Mutational analysis of a minibinder against a Streptomyces ESAT-6-like protein

The site on this Streptomyces ESAT-6-like protein posed a problem of mixed chemistry: a long, mostly helical surface of aliphatic and aromatic side chains, interspersed with polar and charged groups. Covering such a surface displaces water from both kinds of group, and the polar ones then need new partners. The starting design was a 69-residue minibinder that lay against the site with two helices. All structures and binding effects were computed rather than measured, and may be mistaken.

Target sequence: MEITYEGVINASESVKKSATTMAQRLGDLQSQVKNVVDDWDGEAKEAFYARQRGWDATAQDLTQTLQKIGDLLREATHSYQAVDKKNAGRF

Starting binder sequence: MSEEEKEIFKKQLSIAIEKLDGLEELLKFLEKFKKQNPDDEEIDEIIKFIKKAIKKYKPEIAEMSKMLQ

Computed backbone of the complex, before any changes:
């Protein structure tokens, strides 16, 4: 089995898209959750937000980590794009 | 924790699990590339970074999953 430069370039783009979609999906979920939770009594609402802070920190950190990985791969593959054009094709 | 609250956290957890699974697939892919290109220091450093990330997030996500049972 052979992994090509084009394969790594495509993986770079996939990770960057993954970070973007994670951020978008988490934002959409938060908006939906806010509408539901705002109707809860104060005690239940307070307990939810206390738990949410911990989970939100993990989710945000993972999103930032995906962005960083995508950026690192993109930087690593800059020279591959010139070589890959010469070898056009996948193995 | 109420059932409604659990359903909210299950959706957030599902997103995180999907992305962690994607990182594990990416790691396998890059490790194959590294074997073909052993002198690529940038890819090797990225592999190390991904391994550290998986080691960090996997237990955190597992703990969240346990809290929802």
């Amino acid at each position: 089995m052979e992994i090509t430069y084009e394969g790594v370039i495509n993986a770079s783009e996939s990770v960057k898209k993954s970070a973007t979609t994670m951020a978008q999906r988490l934002g959409d979920l938060q908006s939906q959750v806010k509408n539901v939770v705002d109707d809860w009594d104060g005690e239940a609402k307070e307990a939810f937000y206390a738990r949410q802070r911990g989970w939100d920190a993990t989710a945000q950190d993972l999103t930032q980590t995906l962005q960083k990985i995508g950026d690192l791969l993109r930087e690593a593959t800059h020279s591959y794009q010139a070589v890959d054009k010469k070898n056009a094709g996948r193995f | 924790m109420s059932e409604e609250e659990k359903e909210i956290f299950k959706k957030q957890l599902s997103i995180a699990i999907e992305k962690l699974d994607g990182l594990e697939e990416l790691l396998k892919f890059l490790e194959k590339f590294k074997k073909q290109n052993p002198d690529d220091e940038e890819i090797d450093e990225i592999i190390k970074f991904i391994k550290k990330a998986i080691k960090k997030y996997k237990p955190e996500i597992a703990e969240m999953s346990k809290m929802l049972q």

All mutations were in the binder. Each variant was built on and compared with the current lead, which was initially the starting design.

Once M1Q+F33V was introduced, the binder was predicted to hold the target more loosely. Binder F33, in the first helix, had touched target I3, Y5, V8 and Y80, whereas the smaller valine reached only I3 and V8. At the binder's N terminus, Q1 lay against target W40, replacing a marginal contact with target R51. The lost aromatic contacts were a plausible cause, although the two mutations were not separated. Neither was kept.

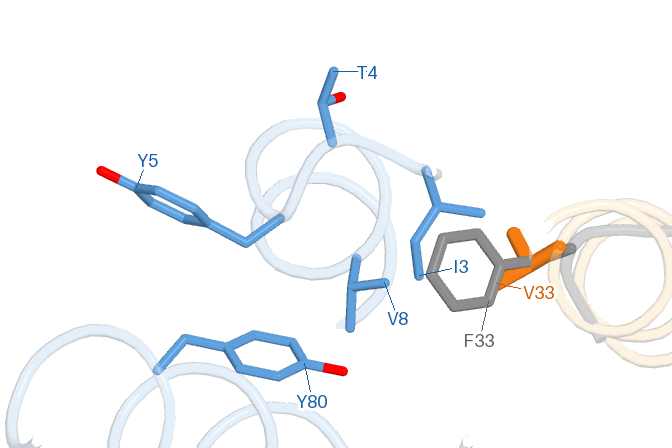
F33V beside target I3, Y5, V8 and Y80, with the old side chain in gray, the new one in orange and target residues in blue. Throughout, dashed lines are the polar contacts of just the one model drawn; some don't hold up in repeat predictions, and the text doesn't count them.

For the Q12Y variant, the predicted verdict was an improved binder. Glutamine at this first-helix position had rested on target L29 and W55. Tyrosine retained both, extended to target L26, Q52, D56 and A59, and formed hydrogen bonds with Q52 and D56. Nearby, binder K11 gained a hydrogen bond to target Q32. The ring probably filled nonpolar space while its hydroxyl satisfied the polar groups alongside. This variant became the current lead.

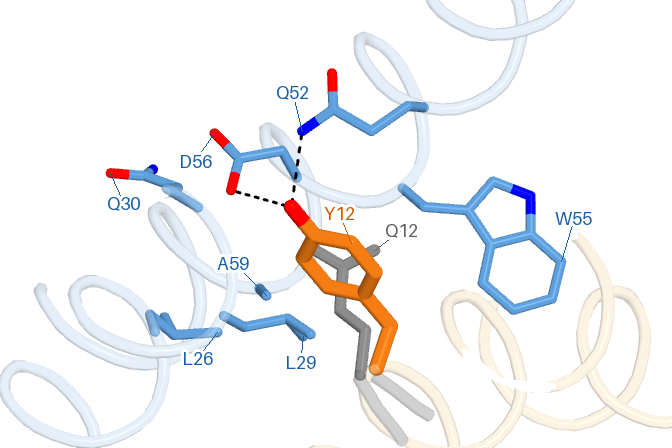
Q12Y among target L26, L29, Q52, W55, D56 and A59.

In essence, Q36Y+M67Y moved predicted binding in neither direction. Binder Q36, late in the first helix, had hydrogen-bonded to the backbone of target M1 and I3; tyrosine merely leaned on I3. In the second helix, binder M67 had touched target W55, but Y67 found no stable partner. The contacts did not explain why these losses were tolerated, and the lead was unchanged.

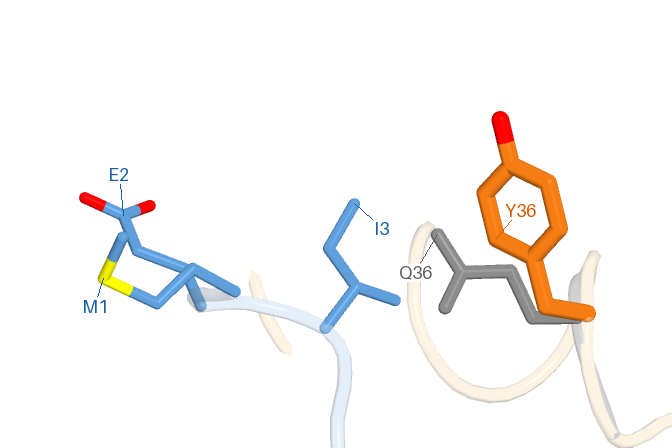
Q36Y beside target M1, E2 and I3.

With E5R in place, the binder was modelled as binding more loosely, and the mutation was discarded. Both side chains, early in the first helix, lay against target W40 and F48, so their direct contacts offered no explanation. Binder E5 had formed a salt bridge with target R51 in the starting design, suggesting that the charge reversal placed a cation in an already positive neighborhood.

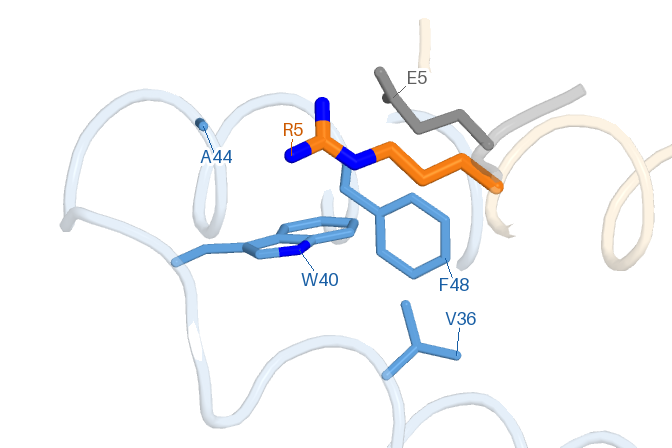
E5R with target V36, W40, A44 and F48.

The computed verdict on Y12R was a severely impaired binder. Tyrosine had joined a broad nonpolar contact to hydrogen bonds with target Q52 and D56, but the arginine variant could not be placed reliably on the target, leaving its contacts unknown. Burying a flexible, charged group beside target L26, L29 and W55 may have been too costly. The lead retained Y12.

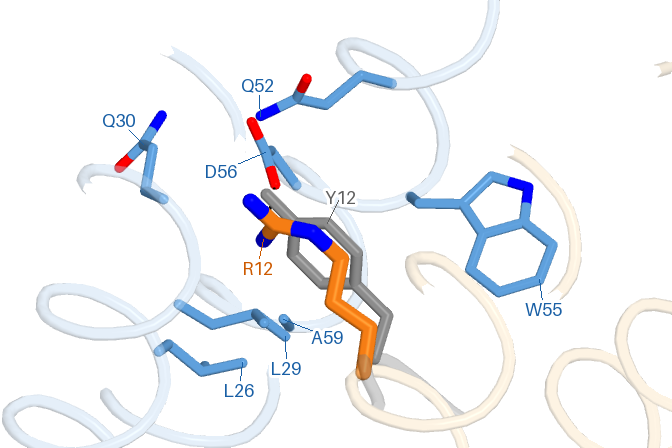
Y12R with target L26, L29, Q52, W55 and D56.

Overall, M1A+F29Y left predicted binding where it was. Binder residue 1 only grazed the target in either form. In the first helix, Y29 preserved the phenylalanine's contacts with target I3, G7 and V8 but lost target A11. The retained ring apparently did much the same work, and the pair was not carried forward.

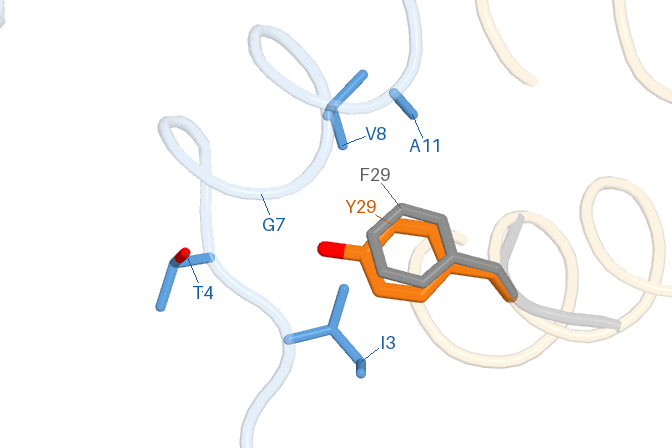
F29Y beside target I3, G7, V8 and A11.

Once Y12T was made, the binder was expected to bind more weakly, so tyrosine stayed. Threonine scarcely reached target L29, W55 and A59, and the hydrogen bonds to target Q52 and D56 disappeared. Taken with glutamine and arginine, this suggested that neither polarity nor length was sufficient at position 12, which seemed to favor a hydroxyl carried on a large, flat ring.

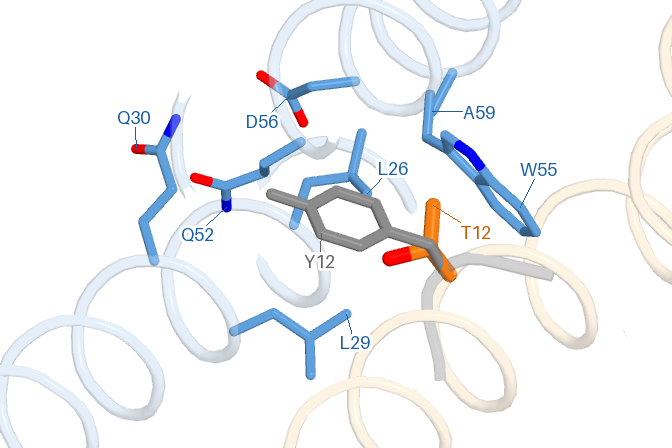
Y12T among target L29, Q52, W55, D56 and A59.

For E4V, the prediction was an equivalent binder. Glutamate near the start of the first helix had made only glancing contact with target V36 and W40, whereas valine settled against V36. This small hydrophobic contact was perhaps too peripheral to matter, and the mutation was not retained.

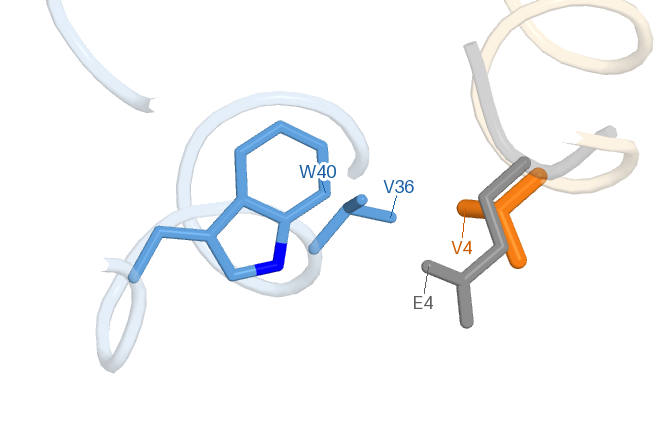
E4V beside target V36 and W40.

On balance, N37F shifted modelled binding neither up nor down. Asparagine in the binder's connecting loop had just brushed target Y5, and phenylalanine made fuller contact with it. Meanwhile, binder Q36 lost its hydrogen bond to the backbone of target M1 and its contact with target E2. Gains and losses may have cancelled, and the current lead stood.

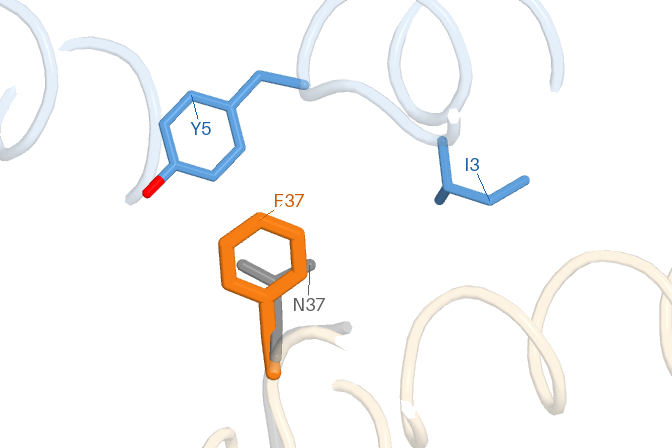
N37F next to target I3 and Y5.

After E18L+E42N was introduced, the binder was predicted to bind as before. Binder E18, in the first helix, had formed a salt bridge with target R25, which leucine hardly reached. In the second helix, position 42 exchanged a contact with target A76 for one with target Y80. The salt bridge appeared dispensable, though compensation by the other mutation could not be excluded. Neither was kept.

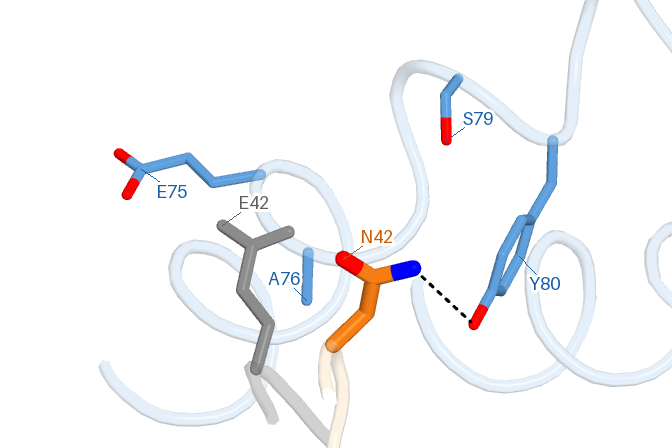
E42N with target E75, A76, S79 and Y80.

The predicted verdict on A16L+K19G was a stronger binder. Both positions lay in the middle of the first helix. Alanine had scarcely reached target L62, whereas leucine fitted against target T58, A59 and L62. Binder K19 had hydrogen-bonded to target S18 and lain across target M22, L62 and L66, but it also held a positive charge near target R25. Glycine gave up nearly all of that contact and removed the like-charge pairing, while binder L23 gained a contact with target L62. Better hydrophobic filling, relief of repulsion or both could have been responsible, since neither mutation was tested alone. The variant, still carrying Q12Y, became the current lead.

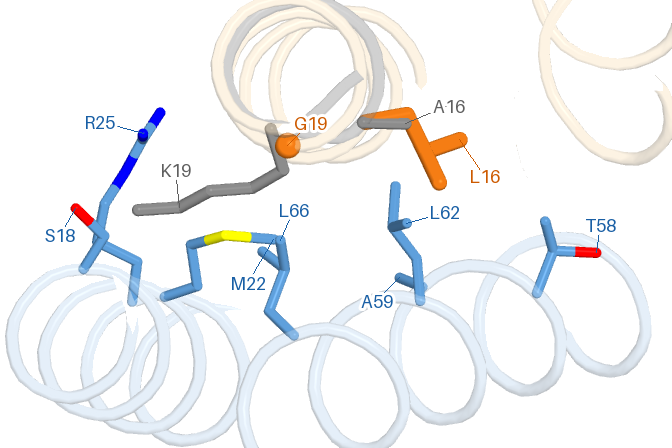
A16L+K19G among target S18, M22, R25, T58, A59, L62 and L66.

In effect, M1K left computed binding unmoved. Methionine had rested on target R51 in the current lead, and lysine lay on target W40 instead. The binder's terminus was probably mobile enough to change partners at little cost. Methionine was retained.

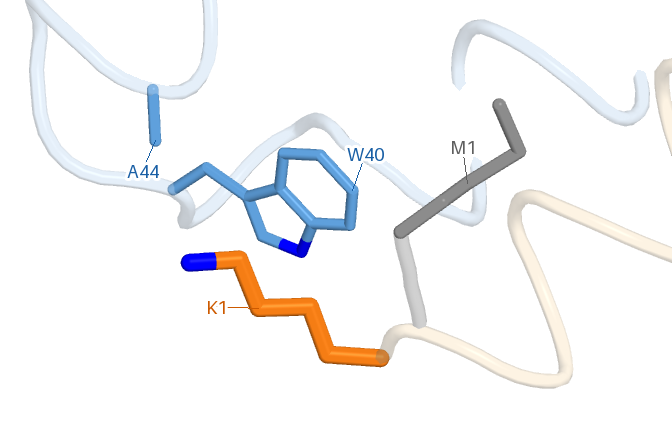
M1K near target W40 and A44, with the old binder superimposed on the new pose.

With Q36W installed, the binder was expected to bind much as before. Tryptophan lost the glutamine's hydrogen bonds to the backbone of target M1 and I3 and only skimmed I3, while binder F29 and K32 gained contacts with that same terminal segment. As with tyrosine at this position, those hydrogen bonds seemed to be of little net value. The lead was unchanged.

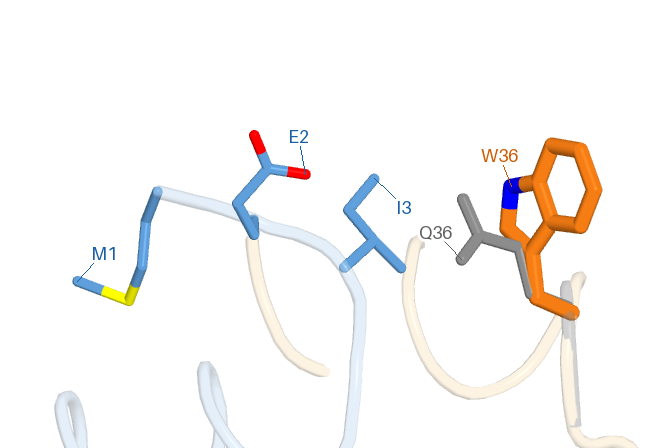
Q36W beside target M1, E2 and I3.

For E42I+M64I, the modelled verdict was an impaired binder, and both second-helix mutations were dropped. Position 42 touched target A76 before and after. Binder M64 had spanned target W55 and T58, but isoleucine reached only W55. Among mixed changes elsewhere, binder I15 and L23 lost contact with target M22 and L62, respectively. Replacing flexible side chains with β-branched ones may have disturbed the seating of the helices, but the effect could not be assigned to either mutation.

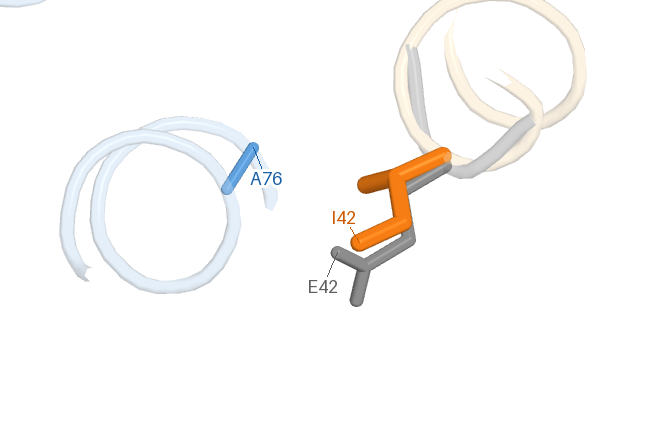
E42I next to target A76.

Taken together, F29Y+L68I produced no clear shift in predicted binding. Binder Y29 kept the ring contacts with target I3, G7, V8 and A11 and added a hydrogen bond to the G7 backbone. Near the binder's C terminus, leucine and isoleucine both touched target W55. The new hydrogen bond may only have repaid the cost of removing water from the hydroxyl. Neither mutation was carried forward.

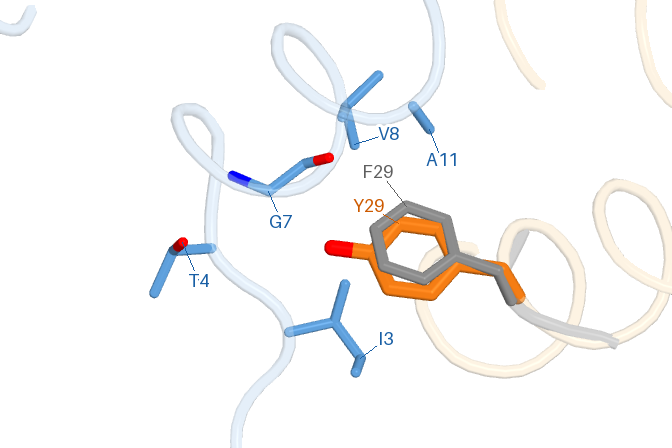
F29Y with target I3, T4, G7, V8 and A11.

Once F33I was introduced, the binder was predicted to bind about as tightly as the current lead, which was retained. Phenylalanine had covered target I3, T4, Y5 and V8, whereas isoleucine made only faint contact with V8. Binder D40 switched its hydrogen bond from target Y5 to target Y80. The contacts did not account for this tolerance, which cautioned against attributing the earlier M1Q+F33V result simply to loss of the ring.

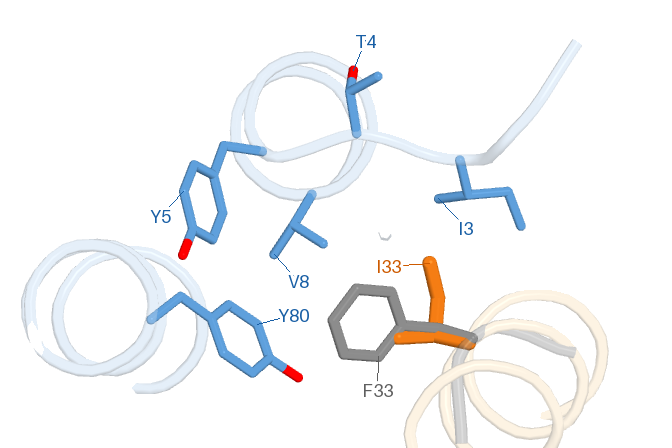
F33I beside target I3, T4, Y5, V8 and Y80.

The best design overall carried Q12Y+A16L+K19G. It was predicted to bind far better than the starting design, and its interface was modelled with confidence.

Final binder sequence: MSEEEKEIFKKYLSILIEGLDGLEELLKFLEKFKKQNPDDEEIDEIIKFIKKAIKKYKPEIAEMSKMLQ

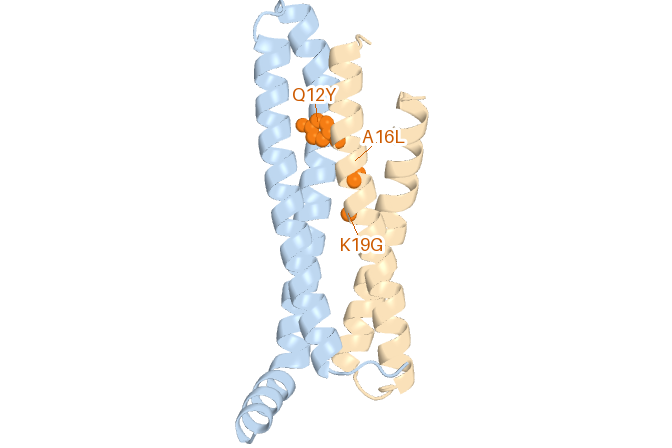
The final complex, with the target in pale blue, the binder in pale orange and side chains that differ from the start as orange spheres.

The predictions most clearly favored tyrosine at binder position 12, where it met target L26, L29 and W55 and hydrogen-bonded to target Q52 and D56. They also favored, as a pair, leucine at position 16 against target T58, A59 and L62 and glycine in place of the lysine near target R25. The modelled interface further rested on hydrophobic binder residues I8, F9, I15, L23, L26, L30, I46, F49 and I50, and on polar contacts from binder K56 and Y57 to target D61, although none of these was varied. Either phenylalanine or tyrosine served at binder position 29.

The predictions disfavored glutamine, threonine and especially arginine at binder position 12, arginine at position 5, and the combinations M1Q+F33V and E42I+M64I. Single mutations at the peripheral binder positions 1, 4, 36 and 37 made little predicted difference. What this target appeared to reward was close nonpolar filling along its helices, with hydrogen-bonding groups matched to the adjacent polar residues and positive charge kept away from its arginines.